Editing a minibinder against an Hpt domain

The target, an Hpt domain-containing protein from a Bacteroidota bacterium, posed a mixed chemical problem. Its helical surface set greasy side chains among charged ones, and a 64-residue binder had to suit both. All structures and binding changes described here were a model's predictions rather than observations.

Target sequence: MADNYSNKTVSNLFYLNELAKGDPDFVKEMIDIFLVDNKEEIQVLEKSIQNQDYLSIKEIAHKMKSTVAFVGIDKLIENELGEIERLTLDKSEIQKIEGLFVKVKDICQKAAEELKPKLEILEE

Starting binder: SILAIIRARISGFRDRSLRERLESWLESFEELLRERAGEDGDDDDLDAPYEDLLRVVERFLRRE

Backbone model:
Amino acid sequence: MADNYSNKTVSNLFYLNELAKGDPDFVKEMIDIFLVDNKEEIQVLEKSIQNQDYLSIKEIAHKMKSTVAFVGIDKLIENELGEIERLTLDKSEIQKIEGLFVKVKDICQKAAEELKPKLEILEE
Amino acid sequence: SILAIIRARISGFRDRSLRERLESWLESFEELLRERAGEDGDDDDLDAPYEDLLRVVERFLRRE
């Protein structure tokens, strides 16, 4: 089976390994927290965009900046998250916010798919 | 504060090696977050990374 479109890894654990000094238990727990929280954050952000709930959009986008940094995808989507947060101030830019969210969701989903096997191997 | 809660939870660990590692992680965690937040700390009451660290500590405590 060939996955020719996204063979490039988007996540990395360099940041977590520096914090944990290579301790796999710490890295494992942070990966688990990312997978659970990021899935919920994406779902809430998507719903908030559908409802035009600009306060929730701003709060979730702000929170996600820290969460995504732990798994190394911040450099790919930090500008999008920051722009989403900034655009909520106008309370009229929902279509732009939705466009930015498409990339955020895609990158987060790719990271989750990369990290799930690592968590399952470590959960013994 | 959430930092005080984290420190109290770490102090309750029986495993000395794990307790010392968690204390070291907390110190490194604080320093790294301070560098990323610019020290003026946008929000102490919106400390999502510290909430994540608390959940990690609680998971380790439950396994002890």

Each mutant was built on the incumbent, the best design so far, and compared with it. Edited residues always belong to the binder, and the residues they touch belong to the target.

1. The first edit put phenylalanine in place of Pro49, in helix 3 of a starting design that could not be placed reliably on the target. Predicted affinity improved, and this mutant became the incumbent. Phe49 lay against the target's Lys65, Ser66, Ala69 and Phe70. The ring probably supplied a hydrophobic anchor, and removing proline may also have steadied the helix.

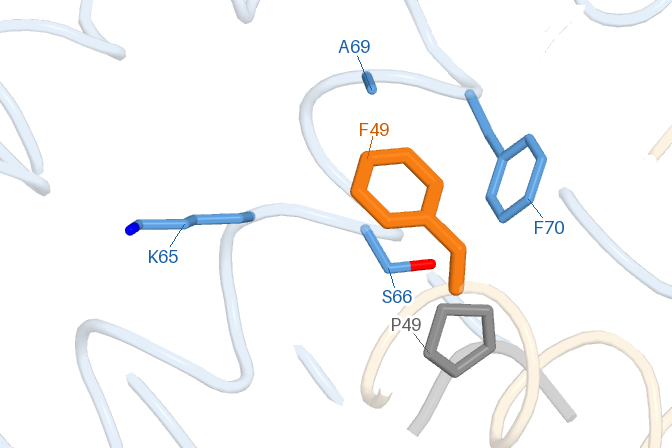
Phenylalanine in place of Pro49 near Lys65, Ser66, Ala69 and Phe70, with the old side chain gray, the new one orange and target residues blue. The close-ups each come from a single predicted structure, whose polar contacts are dashed; some don't hold up in repeat predictions, and the text doesn't count them.

2. This mutant had glutamate in place of Ser11, threonine in place of Asp52 and lysine in place of Arg55. Ser11 had no lasting contact. Asp52 had touched the target's Met30 and hydrogen-bonded to Ser66, but sat near the like-charged Asp37. Arg55 had lain on Ile33 and formed a salt bridge with Asp37. Under these edits, computed affinity went up, and all were kept. Thr52 rested on Met30 and Phe70, Lys55 preserved the arginine's contacts, and Glu11 made none. Removing an acid from a greasy spot near another acid plausibly helped, though that edit was not tested alone.

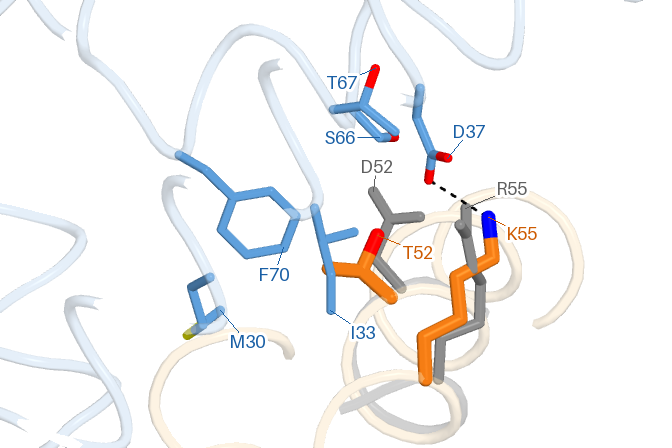
Threonine in place of Asp52 and lysine in place of Arg55, with target Met30, Ile33, Asp37, Ser66 and Phe70.

3. Next examined were leucine in place of Phe29, histidine in place of Ala37 and glycine in place of Ala48. Phe29 had reached the target's Leu19, Met30 and Phe70, Ala48 had grazed Lys63, Ser66 and Thr67, and Ala37 had no partner. Modelled binding was enhanced, and all three carried forward. Leu29 retained only Leu19, Gly48 brushed Ser66, and His37 stayed clear. Binder Ser28 now touched Leu19, and binder Asp44 hydrogen-bonded through its backbone to His62. Smaller side chains may have let the helices settle more comfortably.

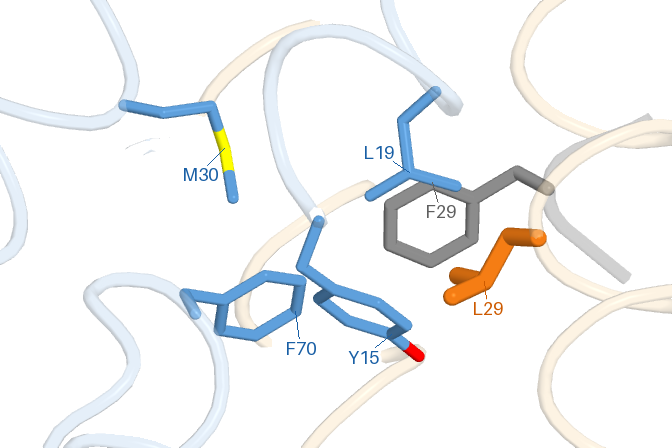
Leucine in place of Phe29, with target Tyr15, Leu19, Met30 and Phe70.

4. The edits were isoleucine in place of Phe13, arginine in place of Glu35 and proline in place of Gly41, none of which had held a steady contact. Predicted affinity improved, giving a new incumbent. Arg35, in helix 2, formed a salt bridge with the target's Glu18, while the two loop residues remained unengaged. Elsewhere, binder Ser28 hydrogen-bonded to the Leu19 backbone and binder Phe60 met Phe26. The charge reversal was a reasonable explanation, but its share could not be separated.

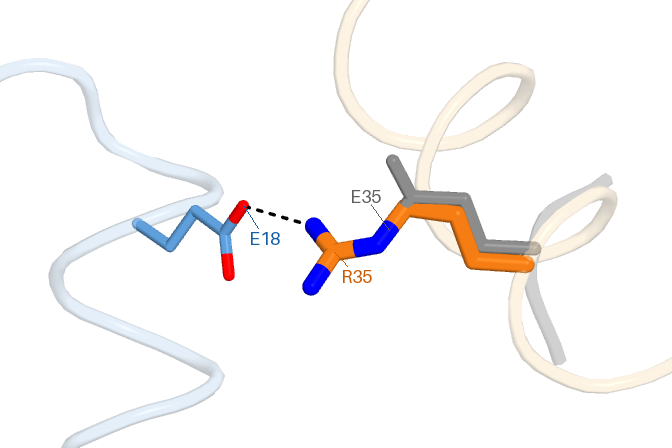
Arginine in place of Glu35, with target Glu18.

5. This mutant carried tyrosine in place of Arg21, lysine in place of Asp44, asparagine in place of Asp45 and arginine in place of Lys55. Arg21 had paired with the target's Asp23 and Asp25, Asp44 and Asp45 had met His62, and Lys55 had engaged Ile33 and Asp37. Under these edits, expected affinity fell sharply, and the incumbent stayed. No dependable binding arrangement emerged, so there were no new contacts to read. Losing Arg21's salt bridges was one possible cause.

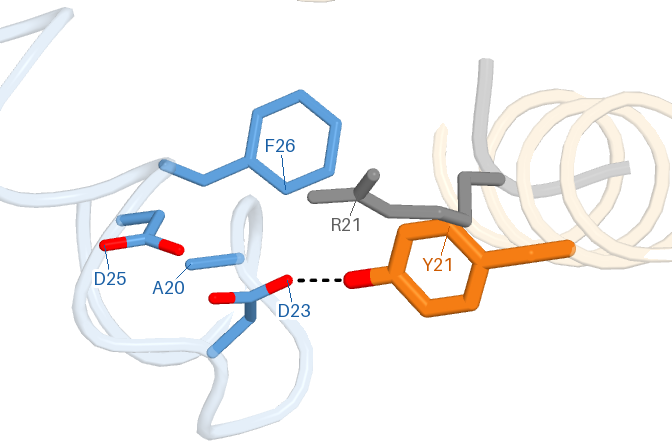
Tyrosine in place of Arg21, with target Ala20, Asp23, Asp25 and Phe26.

6. Here arginine was examined in place of Ser28, with serine in place of Phe49 and isoleucine in place of Glu51. Ser28 had touched and hydrogen-bonded to the target's Leu19, Phe49 had covered Tyr15, Ser66, Ala69 and Phe70, and Glu51 had leaned on Lys63. Predicted binding was diminished, and the edits were dropped. Ser49 reached only Phe70, Ile51 touched nothing, and Arg28 lost the hydrogen bond while approaching the positive Lys21. Both reduced burial and charge repulsion could have contributed.

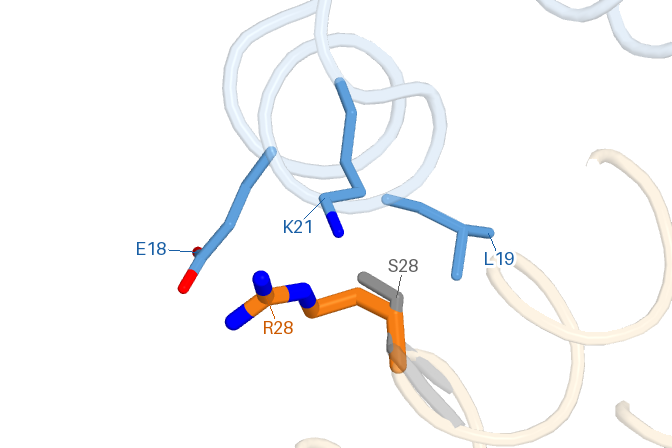
Arginine in place of Ser28, with target Glu18, Leu19 and Lys21.

7. Tyrosine went in place of Ser28, and valine in place of both Leu29 and Leu33. The first two had contacted the target's Leu19, and Leu33 had skimmed Tyr15. Computed affinity was roughly maintained, so the incumbent remained. Tyr28 lay across Leu19 and Lys21 and hydrogen-bonded to the Glu18 backbone, whereas Val29 only grazed Leu19 and Val33 made no contact. The ring's gains may have offset the valines' shorter reach.

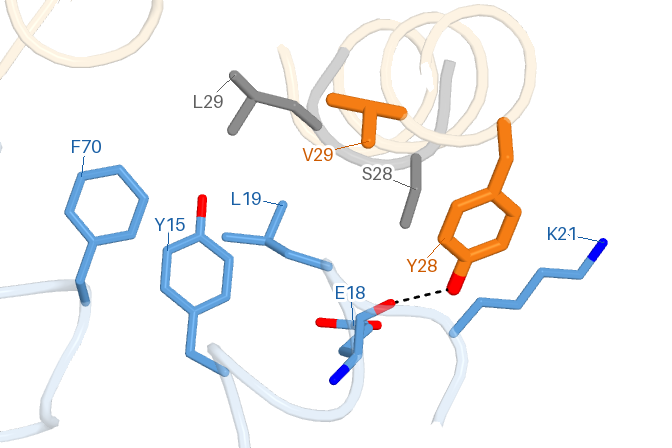
Tyrosine in place of Ser28 and valine in place of Leu29, with target Tyr15, Glu18, Leu19, Lys21 and Phe70.

8. The sole edit was histidine in place of Arg21, the partner of the target's Asp23 and Asp25. Under it, predicted affinity went down steeply, and it was discarded. His21 touched and hydrogen-bonded to Asp23, but both salt bridges vanished, as did binder Ser28's hydrogen bond. Histidine is shorter and mostly neutral, so this isolated edit suggested that the acidic pair needed a long, positive side chain.

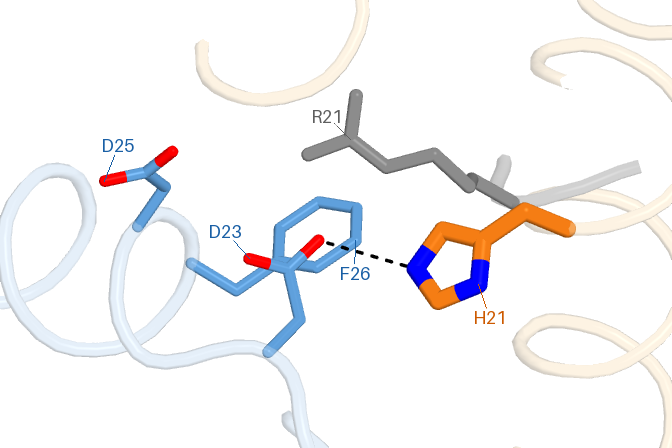
Histidine in place of Arg21, with target Asp23, Asp25 and Phe26.

9. Alanine was examined in place of Ile2, a helix 1 residue with no steady hold on the target. Modelled binding was essentially unaffected, and the edit was not kept. Ala2 was equally uninvolved. Binder Ser28 again lost its hydrogen bond to the Leu19 backbone, suggesting that this bond mattered little by itself.

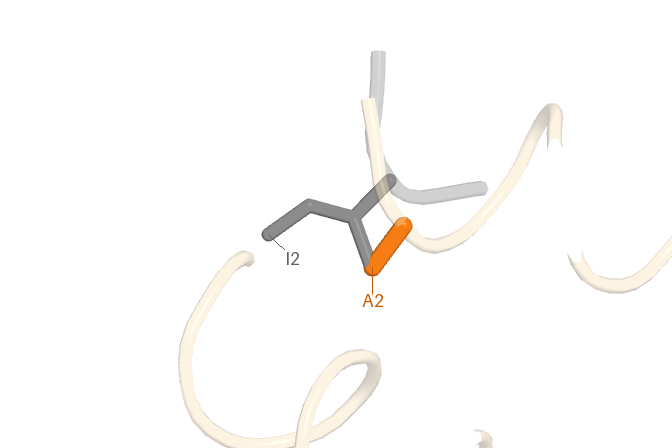
Alanine in place of Ile2, with no target residue near enough to draw.

10. The edits were alanine in place of Ser28, glutamate in place of Leu32, serine in place of Asp43 and proline in place of Asp44. Ser28 had engaged the target's Leu19, and Leu32 had spanned Tyr15, Glu18 and Leu19. Asp44's backbone had bonded to His62, while Asp43 had no partner. Predicted affinity worsened, and the incumbent held. Glu32 kept only Tyr15, Ala28 and Pro44 made no hydrogen bonds, and Ser43 stayed free. Binder Arg35 also lost its salt bridge to Glu18. An acid probably suited this partly greasy, partly acidic patch poorly, although the other edits may have shared the cost.

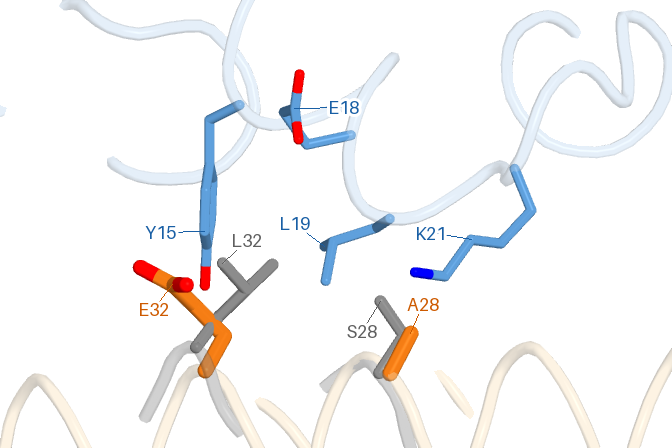
Alanine in place of Ser28 and glutamate in place of Leu32, with target Tyr15, Glu18, Leu19 and Lys21.

11. Alanine went in place of Glu39, a loop residue without a regular partner. Under this edit, computed affinity held about steady, and the incumbent was retained. Ala39 made no contact either, so the target probably sensed little of the lost charge.

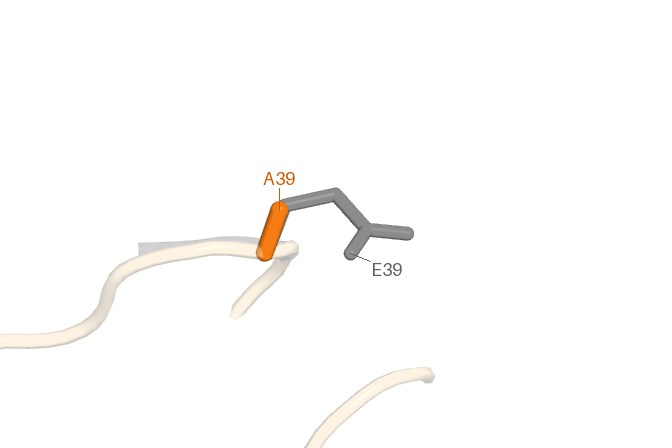
Alanine in place of Glu39, with no target residue within drawing range.

12. Here tyrosine was examined in place of Arg21, with phenylalanine in place of Trp25 and lysine in place of Arg36. Arg21 had bridged the target's Asp23 and Asp25, and Arg36 had paired with Asp74. Trp25 had lain on Ala20, Asp23 and Phe26 and hydrogen-bonded to the Ala20 backbone. Expected binding was greatly diminished, and nothing was kept. Lys36 preserved its salt bridge, but Tyr21 turned to Lys21 and the Ala20 backbone. Phe25, which lacks tryptophan's hydrogen-bond donor, lay on Leu19 and Phe26. The result fitted a need for positive charge at position 21, leaving tryptophan's contribution uncertain.

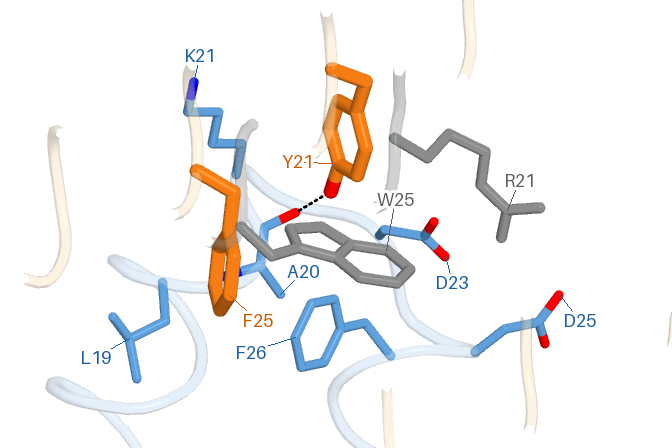
Phenylalanine in place of Trp25 and tyrosine in place of Arg21, with target Leu19, Ala20, Lys21, Asp23, Asp25 and Phe26.

13. This mutant had serine in place of Asp15, lysine in place of Arg19, arginine in place of Glu20 and isoleucine in place of Leu61. None of the old residues had touched the target consistently. Predicted affinity improved, and all four were adopted. The new residues made no steady contacts either, so contacts did not explain the gain. Shedding two acids may have suited the acidic target from a distance.

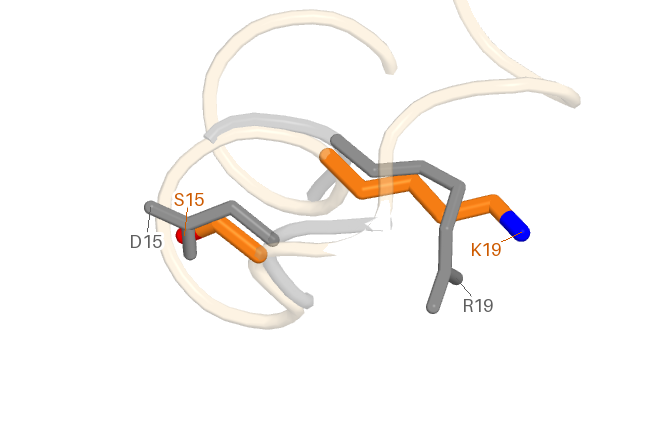
Serine in place of Asp15 and lysine in place of Arg19, with no target residue close enough to show.

14. Glutamate went in place of Gly12, which had no partner in the target. Under this edit, modelled affinity barely moved, and the incumbent stood. Glu12 also stayed out of contact. Binder Arg63 stopped resting on the target's Glu29, apparently at little cost.

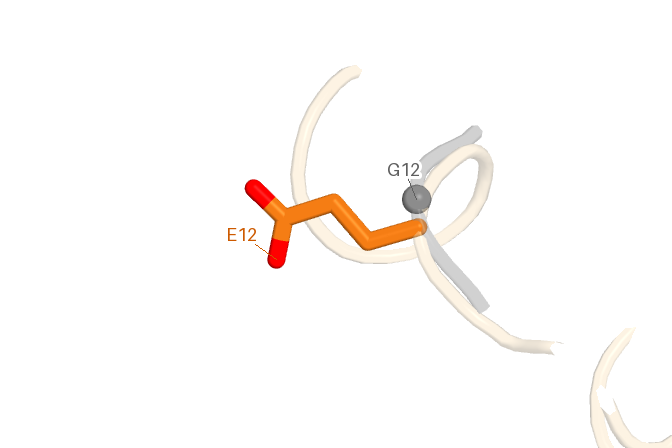
Glutamate in place of Gly12, with no target residue nearby to draw.

15. Aspartate was examined in place of Ser17, a helix 2 residue outside the interface. Predicted binding was largely unaffected, and the edit was left behind. Asp17 found no partner. Adding an acid here thus seemed harmless, a caution against explaining mutant 13 by net charge alone.

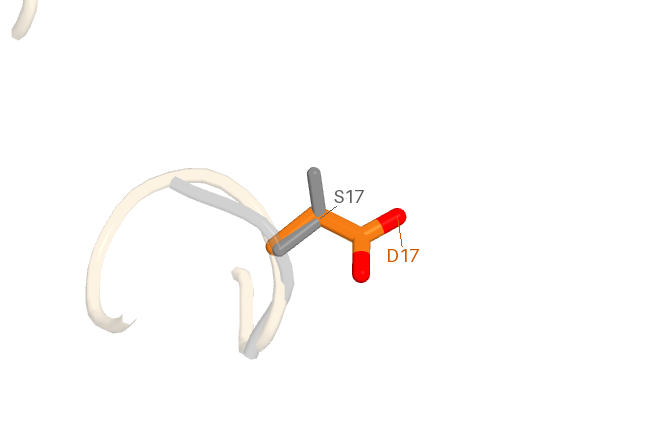
Aspartate in place of Ser17, with no target residue in drawing range.

16. The edits were glutamate in place of Ser28, histidine in place of Phe49, methionine in place of Thr52 and tryptophan in place of Arg59. Ser28 had bonded to the backbone of the target's Glu18 and Leu19, and Phe49 had covered Tyr15, Ser66, Ala69 and Phe70. Thr52 had touched Met30 and Phe70, and Arg59 had rested on Ile33 while bridging Glu29 and Asp32. Computed affinity worsened greatly, and the mutant was set aside. Glu28 touched only Lys21, while Met52 added Ile33. His49 hydrogen-bonded to Tyr15 but gave up Ser66 and Ala69, and Trp59 kept only Glu29, through packing and a hydrogen bond. The new bonds probably could not repay the lost salt bridges and hydrophobic cover.

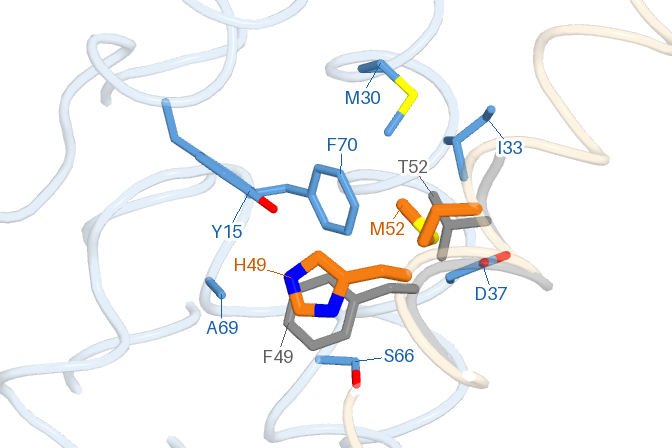
Histidine in place of Phe49 and methionine in place of Thr52, with target Tyr15, Met30, Ile33, Ser66, Ala69 and Phe70.

17. This mutant had alanine in place of Leu22 and Val56, and valine in place of Arg34 and Leu46. Only Val56 had held steady contacts, with the target's Phe26, Met30 and Ile33. Under these edits, predicted affinity went up, and the mutant became the incumbent. Ala56 merely brushed those three residues, and the others remained unengaged. Binder Trp25 lost its hydrogen bond to Ala20 and its contact with Asp23, while binder Arg63 was no longer near the like-charged Lys28. That relief may have helped, but the contacts gave no clear explanation.

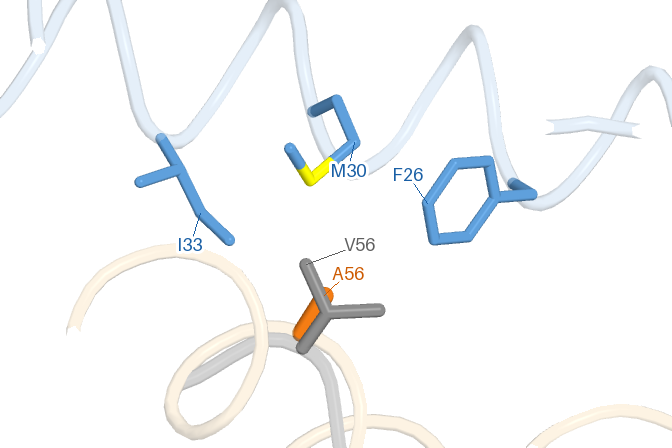
Alanine in place of Val56, with target Phe26, Met30 and Ile33.

Mutant 17 was the best design overall, combining the edits of mutants 1, 2, 3, 4, 13 and 17. It was predicted to bind far better than the start, through a confidently modelled interface.

Final binder: SILAIIRARIEGIRSRSLKRRAESWLESLEELLVRRHGEDPDDDDVDGFYETLLKAVERFIRRE

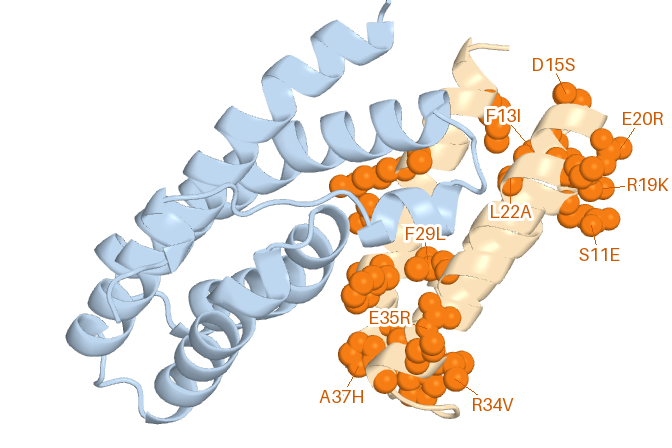
The final complex, with the target pale blue, the binder pale orange and side chains that differ from the start as orange spheres.

The predictions favored a hydrophobic center on binder helices 2 and 3. Phe49 covered the target's Tyr15, Ser66, Ala69 and Phe70, and uncharged Thr52 met Met30 and Phe70. Binder Ser28, Leu29 and Leu32 gathered around the target's Leu19, while binder Trp25, Leu53 and Phe60 surrounded its Phe26. More bulk was not always preferred, since leucine at 29 and alanine at 56 both arrived in mutants with better predicted binding.

Around that center, the predictions favored long, positive side chains facing the target's acids. Binder Arg21 paired with Asp23, Arg35 with Glu18, Arg36 with Asp74 and Glu78, Lys55 with Asp37, Arg59 with Glu29 and Asp32, and Arg63 with Glu29.

The clearest thing to avoid was replacing Arg21 with a neutral ring. With less certainty, because the edits came in groups, the predictions also disfavored polar residues at binder position 49, acids at 32 or 52, either charge at 28, and loss of the positive charge at 59.